The binding site on this Streptomyces protein, a member of peptidase inhibitor family I36, poses a problem of mixed chemistry. Flexible methionines and aromatic rings, many on loops, lie beside glutamates and arginines. A binder has to cover the greasy patches while accommodating charges of both signs. All structures and outcomes described here are a model's predictions and have not been checked by experiment.

Target sequence: MRLRTALSVAAAAAFVIGPTTIAPAQAGQQPALIRGEVCFWPEPNMMGPGGGWCYSGTGYTDVPARIHDHAGSFESRSDDTVYAIDHPRWGGCTYRTIPGRAYDMDWRADDDFGNKIDGVSDSKGDCQPG

Starting binder, 73 residues: NLEKLRKKVVKAFEEKMKAHSELQKIYKAMKKDPDVKSDPAGQKAYRKAKKKLWKAMKNLKKAEKKEEKAEAA

The predicted pose of the binder on its target:
Amino acid sequence: MRLRTALSVAAAAAFVIGPTTIAPAQAGQQPALIRGEVCFWPEPNMMGPGGGWCYSGTGYTDVPARIHDHAGSFESRSDDTVYAIDHPRWGGCTYRTIPGRAYDMDWRADDDFGNKIDGVSDSKGDCQPG
Amino acid sequence: NLEKLRKKVVKAFEEKMKAHSELQKIYKAMKKDPDVKSDPAGQKAYRKAKKKLWKAMKNLKKAEKKEEKAEAA
Repeated sequence: MRLRTALSVAAAAAFVIGPTTIAPAQAGQQPALIRGEVCFWPEPNMMGPGGGWCYSGTGYTDVPARIHDHAGSFESRSDDTVYAIDHPRWGGCTYRTIPGRAYDMDWRADDDFGNKIDGVSDSKGDCQPG
Repeated sequence: NLEKLRKKVVKAFEEKMKAHSELQKIYKAMKKDPDVKSDPAGQKAYRKAKKKLWKAMKNLKKAEKKEEKAEAA
């Protein structure tokens, strides 16, 4: 059901012709991504081995091993709410709401969910508040 | 106006990145050298840089909130 040829031609031309000023290049790298990313670190204060990991998609994504059950800090650079997800060993799932633009410099100390995070999603689905 | 607020976000973000990099440098030095980690001067430098990062984060989120409110209007 997809239109095939118009997308490829229009997209290529648009990106080539638009001259990148200093502001658009800056917006395309960091400020433009502020709306889309929610980032997590293994340790407090945005520290820890392997550095941060950022969620910027839709749907559910597992966190990498360095963040799994060890999210020491986070920063939302999104206007939208996302949900930290936990899957207990005995089944089911729980969520913690991360409001847009929220941050916590010592999340595991402030909220036990930092000790049990498995993934991040843009929907709480059928999970229960944890 | 919205452009002025966006410039403030960029400036606050740059200050946060600078503070984060400074703390990270001390953190890495402490990881590599137990003498730096155990030294009271090293610990004091870490706490000072941490406090600076926490303030920069607070300032950044404040600037972002003002810009977001203006954009929504």

From the binder's first helix, H20, L23, Q24 and Y27 gathered around target M47. From its third helix, L53, W54 and M57 covered target M105. K16 and K61 formed salt bridges with target E75, and E64 with target R101. Each step was compared with the working design, the best one so far. Residues not labelled as the target's belong to the binder.

## Step 1: K16F

K16F was predicted to be neutral. The lysine had paired with target E75 but also sat near the like charge of target R77. Phenylalanine gave up both and lay against target M46 in a shifted pose. The gains and losses may have cancelled, and K16 was kept.

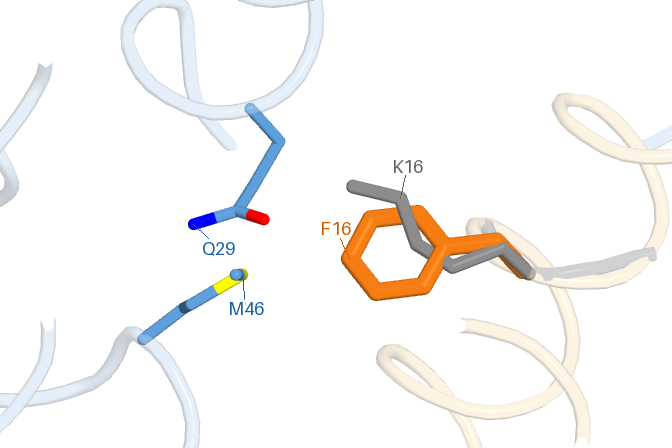
K16F near target Q29 and M46, with the old side chain gray, the new one orange and target residues blue. Dashes in these pictures mark polar contacts in a single prediction; the description keeps to bonds found in a majority of the models.

## Step 2: F13K and Y27L

Together, F13K and Y27L were predicted to be highly deleterious, leaving no reliable binding pose. F13 had made no steady contact, whereas Y27 had hydrogen-bonded to target E43 and rested on target M47. Leucine cannot make that bond, which makes it the likelier cause, though the pair was not separated.

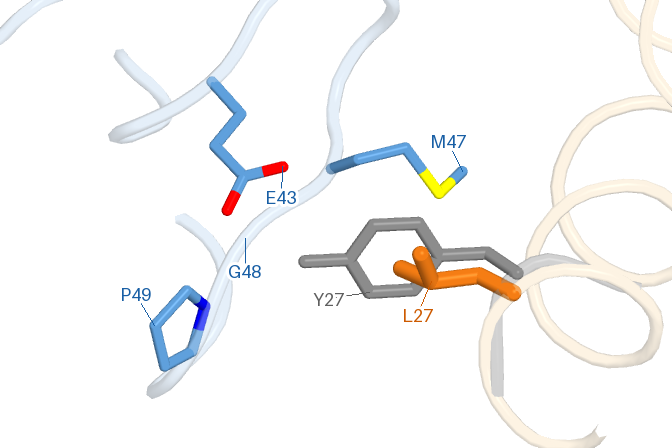
Y27L, laid onto the earlier pose, with target E43, M47, G48 and P49.

## Step 3: L53E and K58R

With L53E and K58R, the modelled interface deteriorated. Position 58 only grazed target Y103 as either residue. Position 53 still touched target M105, but now set a carboxylate against a nonpolar side chain, a plausible cost. Y27 also lost its packing on target E43.

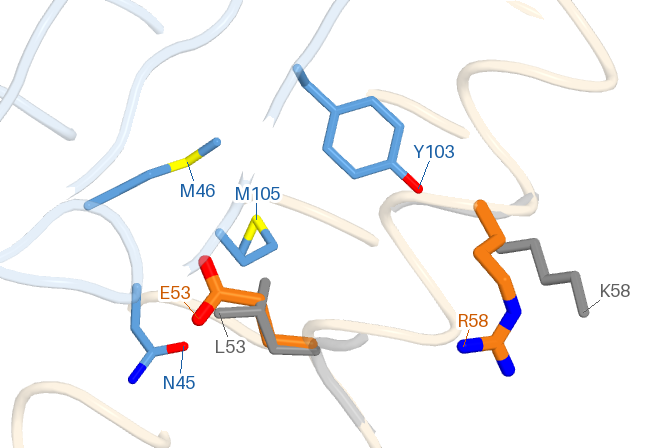
L53E and K58R with target N45, M46, Y103 and M105.

## Step 4: L23I

The L23I variant was predicted to bind worse. Isoleucine still met target M47, but the pose moved and neighbouring Q24 lost its contact with that methionine. Branching close to the backbone may fit poorly here, even with size and hydrophobicity unchanged.

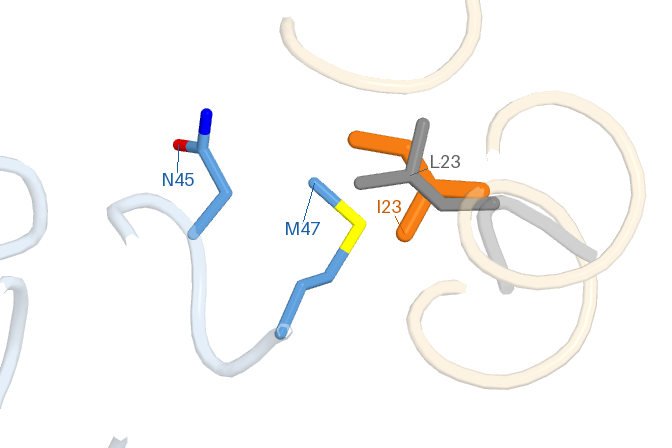
L23I beside target N45 and M47.

## Step 5: H20Y and K61L

The combination of H20Y and K61L was predicted to be harmful. Tyrosine preserved the histidine's packing and its hydrogen bond to the backbone of target M46. Leucine lost the lysine's bonds to target E75 and the backbone of target S76, lying instead against target R77, R101 and Y103. L53 also left target M105. The larger rearrangement points to K61L, without proving it responsible.

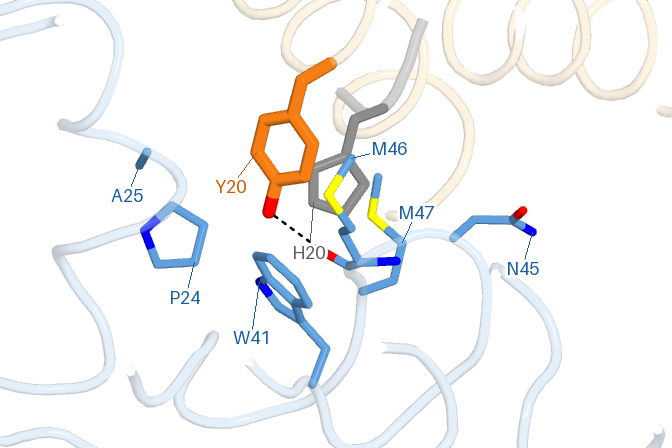
H20Y among target W41, N45, M46 and M47.

## Step 6: E14D

E14D was predicted to be harmless. Neither acid made steady contact with the target, so shortening the side chain had little to disturb. The working design stayed as it was.

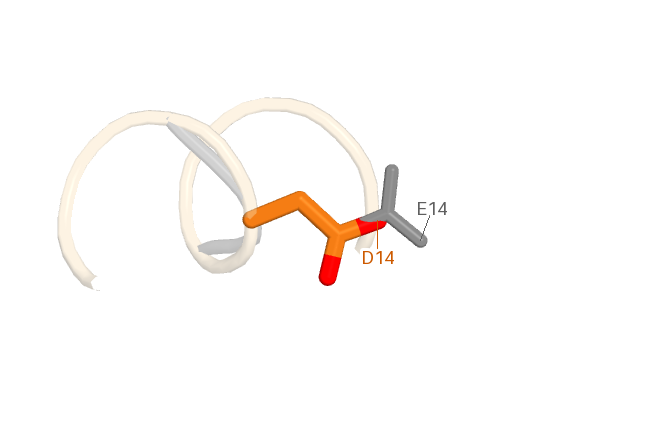
E14D, with no target residue close enough to be drawn.

## Step 7: L23M

L23M left the modelled interface about as good as before. Methionine maintained the contact with target M47 and also reached target N45. Its flexible, unbranched chain probably adapted to the space, but the extra contact brought no clear benefit, and leucine stayed.

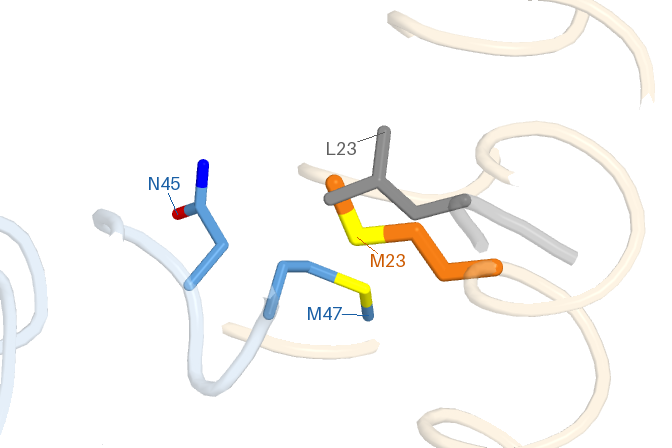
L23M beside target N45 and M47.

## Step 8: L23Y

L23Y was predicted to be deleterious. Tyrosine touched target N45 and M47, just as methionine had, so the contacts alone do not explain the difference. A rigid ring may be too bulky for a position that accepted leucine and methionine.

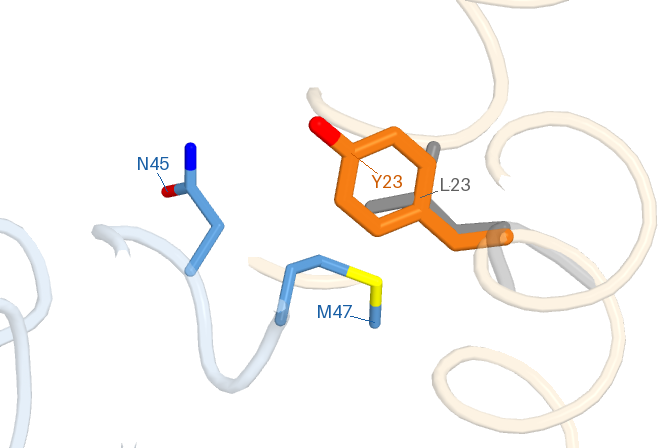
L23Y with target N45 and M47.

## Step 9: Y46F

After Y46F, the design was predicted to bind worse. The tyrosine had only brushed target N45, while phenylalanine settled against target M47. Farther along the helix, K61 lost its bonds to target E75 and S76. Removing a peripheral hydroxyl thus moved the whole pose, although the contacts do not establish why that was costly.

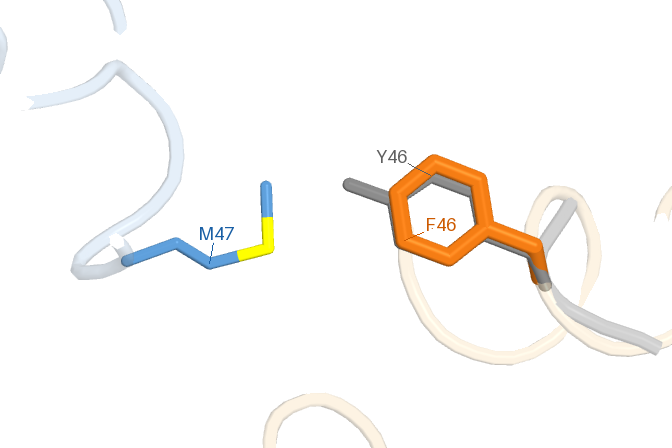
Y46F next to target M47.

## Step 10: H20G and E64Q

The modelled interface deteriorated sharply with H20G and E64Q, and no pose could be trusted. Glycine removed the side chain that had engaged target M46 and M47, and it also tends to destabilize helices. Glutamine removed the charge that had paired with target R101. Their separate effects are unknown.

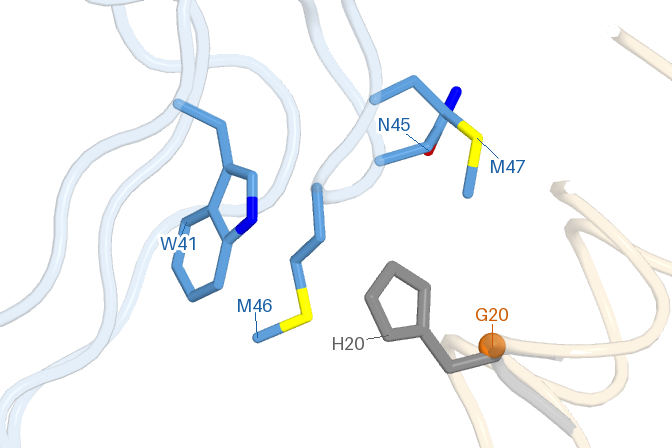
H20G, laid onto the earlier pose, with target W41, N45, M46 and M47.

## Step 11: K16R and Y27R

K16R with Y27R was predicted to be very harmful, again without a dependable pose. K16R conserved the charge at a position that had tolerated phenylalanine. Suspicion therefore falls on Y27R: arginine could in principle pair with target E43, but would probably cover target M47 less well than the ring had.

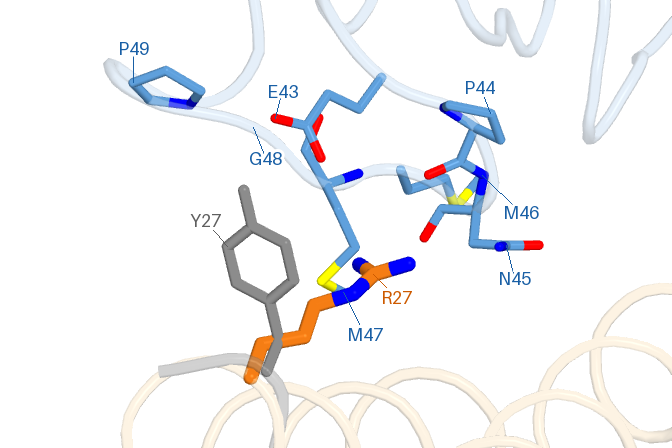
Y27R, laid onto the earlier pose, beside the target loop from E43 to P49.

## Step 12: K61D

The K61D variant was predicted to bind much worse. Aspartate formed a salt bridge with target R101, but lost the lysine's contacts with target E75, S76 and Y103. As in step 5, L53 slipped off target M105. A short acid seems poorly suited to a spot beside a glutamate, where a long chain had rested on an aromatic ring.

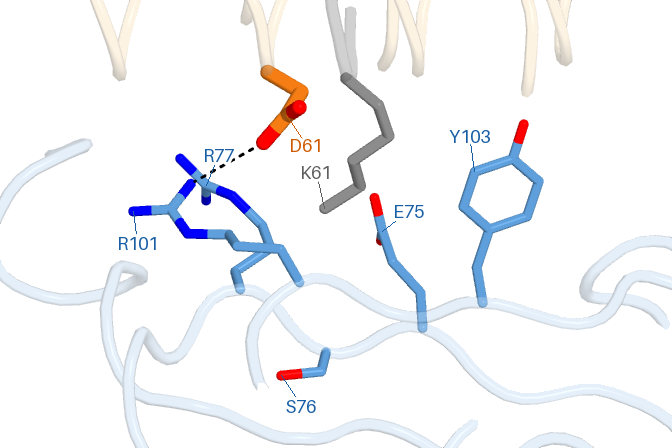
K61D among target E75, S76, R77, R101 and Y103.

## Step 13: E64R

E64R was predicted to be strongly deleterious, and the model could not place the binder with confidence. Glutamate had paired with target R101 while lying near target E75. Reversing its charge might have suited that target glutamate, but repulsion from target R101, and perhaps target R77, probably mattered more.

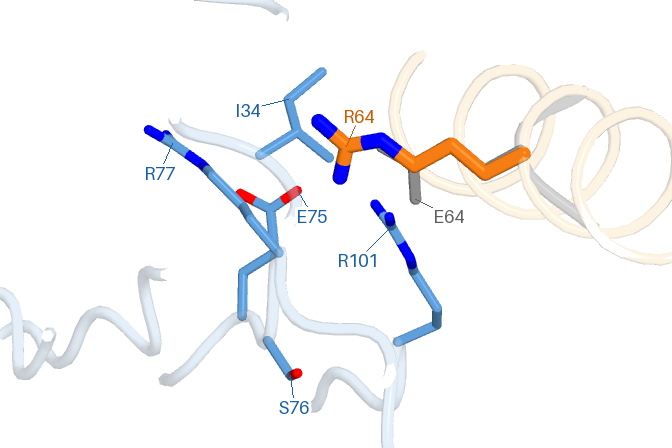
E64R, laid onto the earlier pose, with target I34, E75, S76, R77 and R101.

## Step 14: K50N

For K50N, the predicted effect was neutral. Both side chains lay against target N45, suggesting that this contact needed neither the lysine's length nor its charge. The mutation was not retained.

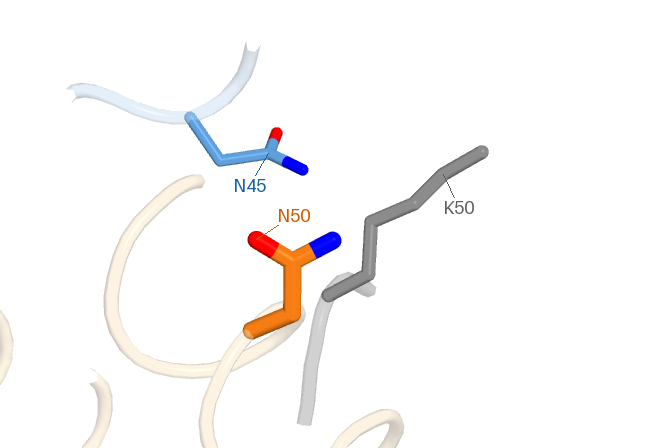
K50N next to target N45.

## Step 15: E14N and M57F

With E14N and M57F, the modelled interface improved, and both entered the working design. Position 14 remained out of steady contact. Phenylalanine took over the methionine's contacts with target M46, E75, Y103 and M105, where a broad, rigid ring plausibly filled the largely nonpolar space better. M57F is the likelier contributor, though it was not tested alone.

H20 also gained packing on target W41, while K61 lost its bonds to target E75 and S76. The same exchange had accompanied a worse outcome in step 9, so it cannot by itself account for either result.

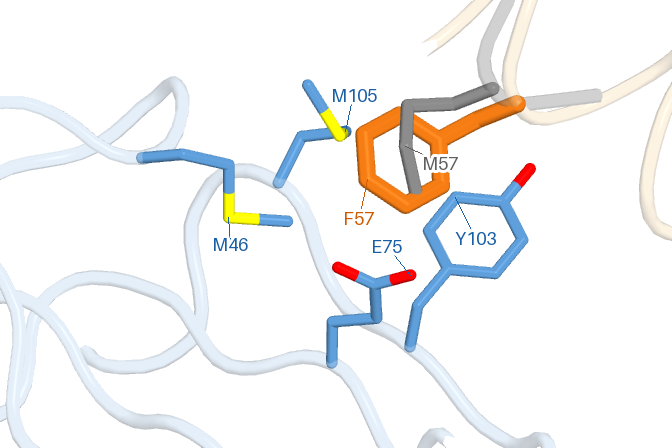
M57F among target M46, E75, Y103 and M105.

## Step 16: F57L and E64K

Adding F57L and E64K to the new working design was predicted to be severely harmful. The smaller leucine no longer reached target M46. Lysine found a salt bridge with target D79, but put a positive charge against target R101, echoing step 13. Both changes may have contributed.

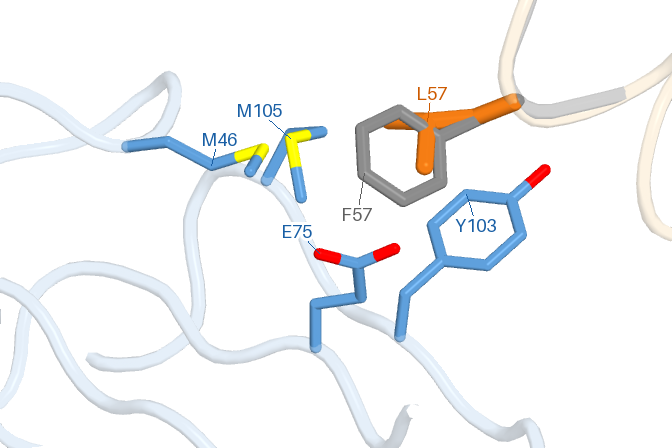
F57L with target M46, E75, Y103 and M105.

## Step 17: Y27K

Y27K was predicted to bind far worse, with no credible pose. Tyrosine had hydrogen-bonded to target E43 and lain across target E43, M47 and G48. This single mutation showed that a charge complementary to the glutamate was no substitute. Together with steps 2 and 11, it suggests that the position needs a flat ring with a hydrogen-bonding tip.

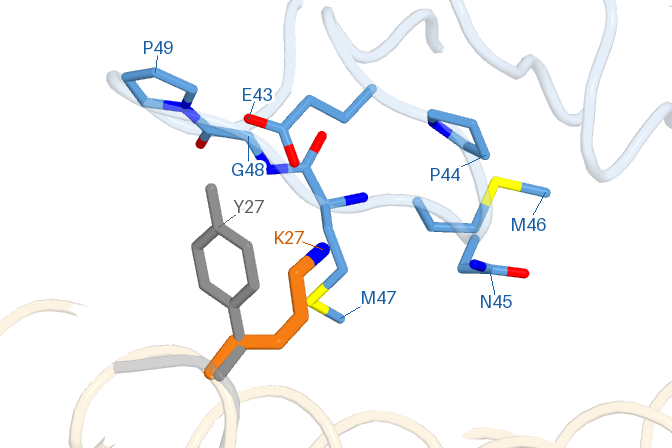
Y27K, laid onto the earlier pose, beside the target loop from E43 to P49.

## Step 18: E64Y

E64Y was predicted to be beneficial and was carried forward. Tyrosine gave up the salt bridge but still lay against target R101, and aromatic rings pair well with arginine's flat, cationic group. In the adjusted pose, E67 and E68 formed salt bridges with that arginine, and K61 regained packing on target Y103. Position 64 therefore did not need to be acidic, perhaps because its neighbours could supply the charge.

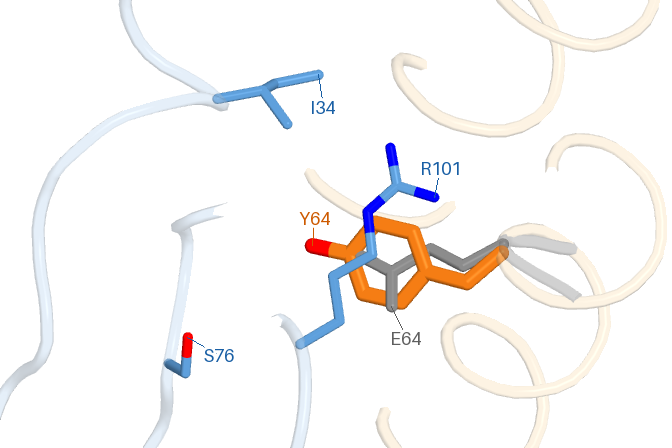
E64Y with target I34, S76 and R101.

## The resulting design

The best design overall carried E14N, M57F and E64Y. It had a confidently modelled interface and was predicted to bind better than the starting binder.

Final sequence: NLEKLRKKVVKAFNEKMKAHSELQKIYKAMKKDPDVKSDPAGQKAYRKAKKKLWKAFKNLKKAYKKEEKAEAA

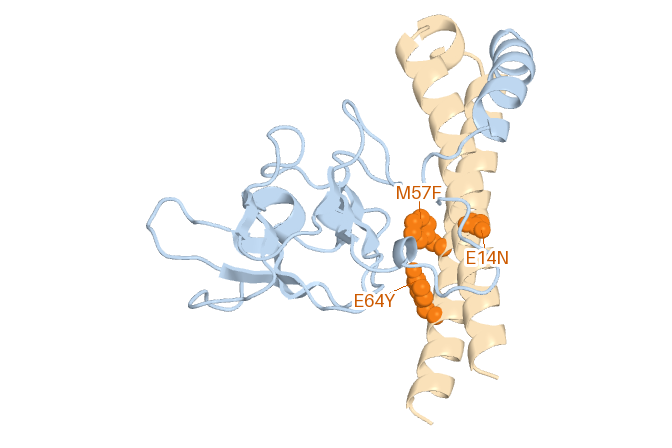
The final complex, with the target pale blue, the binder pale orange and the mutated side chains as orange spheres.

## What this target wants

On the first helix, the predictions favor tyrosine at 27, bonded to target E43 and covering target M47. They favor leucine or methionine at 23, rather than isoleucine or tyrosine. H20 anchored the binder at target W41 and M46, though it was never changed alone.

On the third helix, they favor phenylalanine at 57 among target M46, Y103 and M105, probably supported by a nonpolar residue at 53. W54 also covered target M105 and hydrogen-bonded to target N45, but was untested. Tyrosine was preferred at 46, lysine at 61, and tyrosine at 64 against target R101, with acids at 67 and 68 alongside.

Positions 14, 16 and 50 tolerated some change. The predictions argue most strongly against losing the tyrosine at 27, placing aspartate at 61, or putting a positive charge at 64.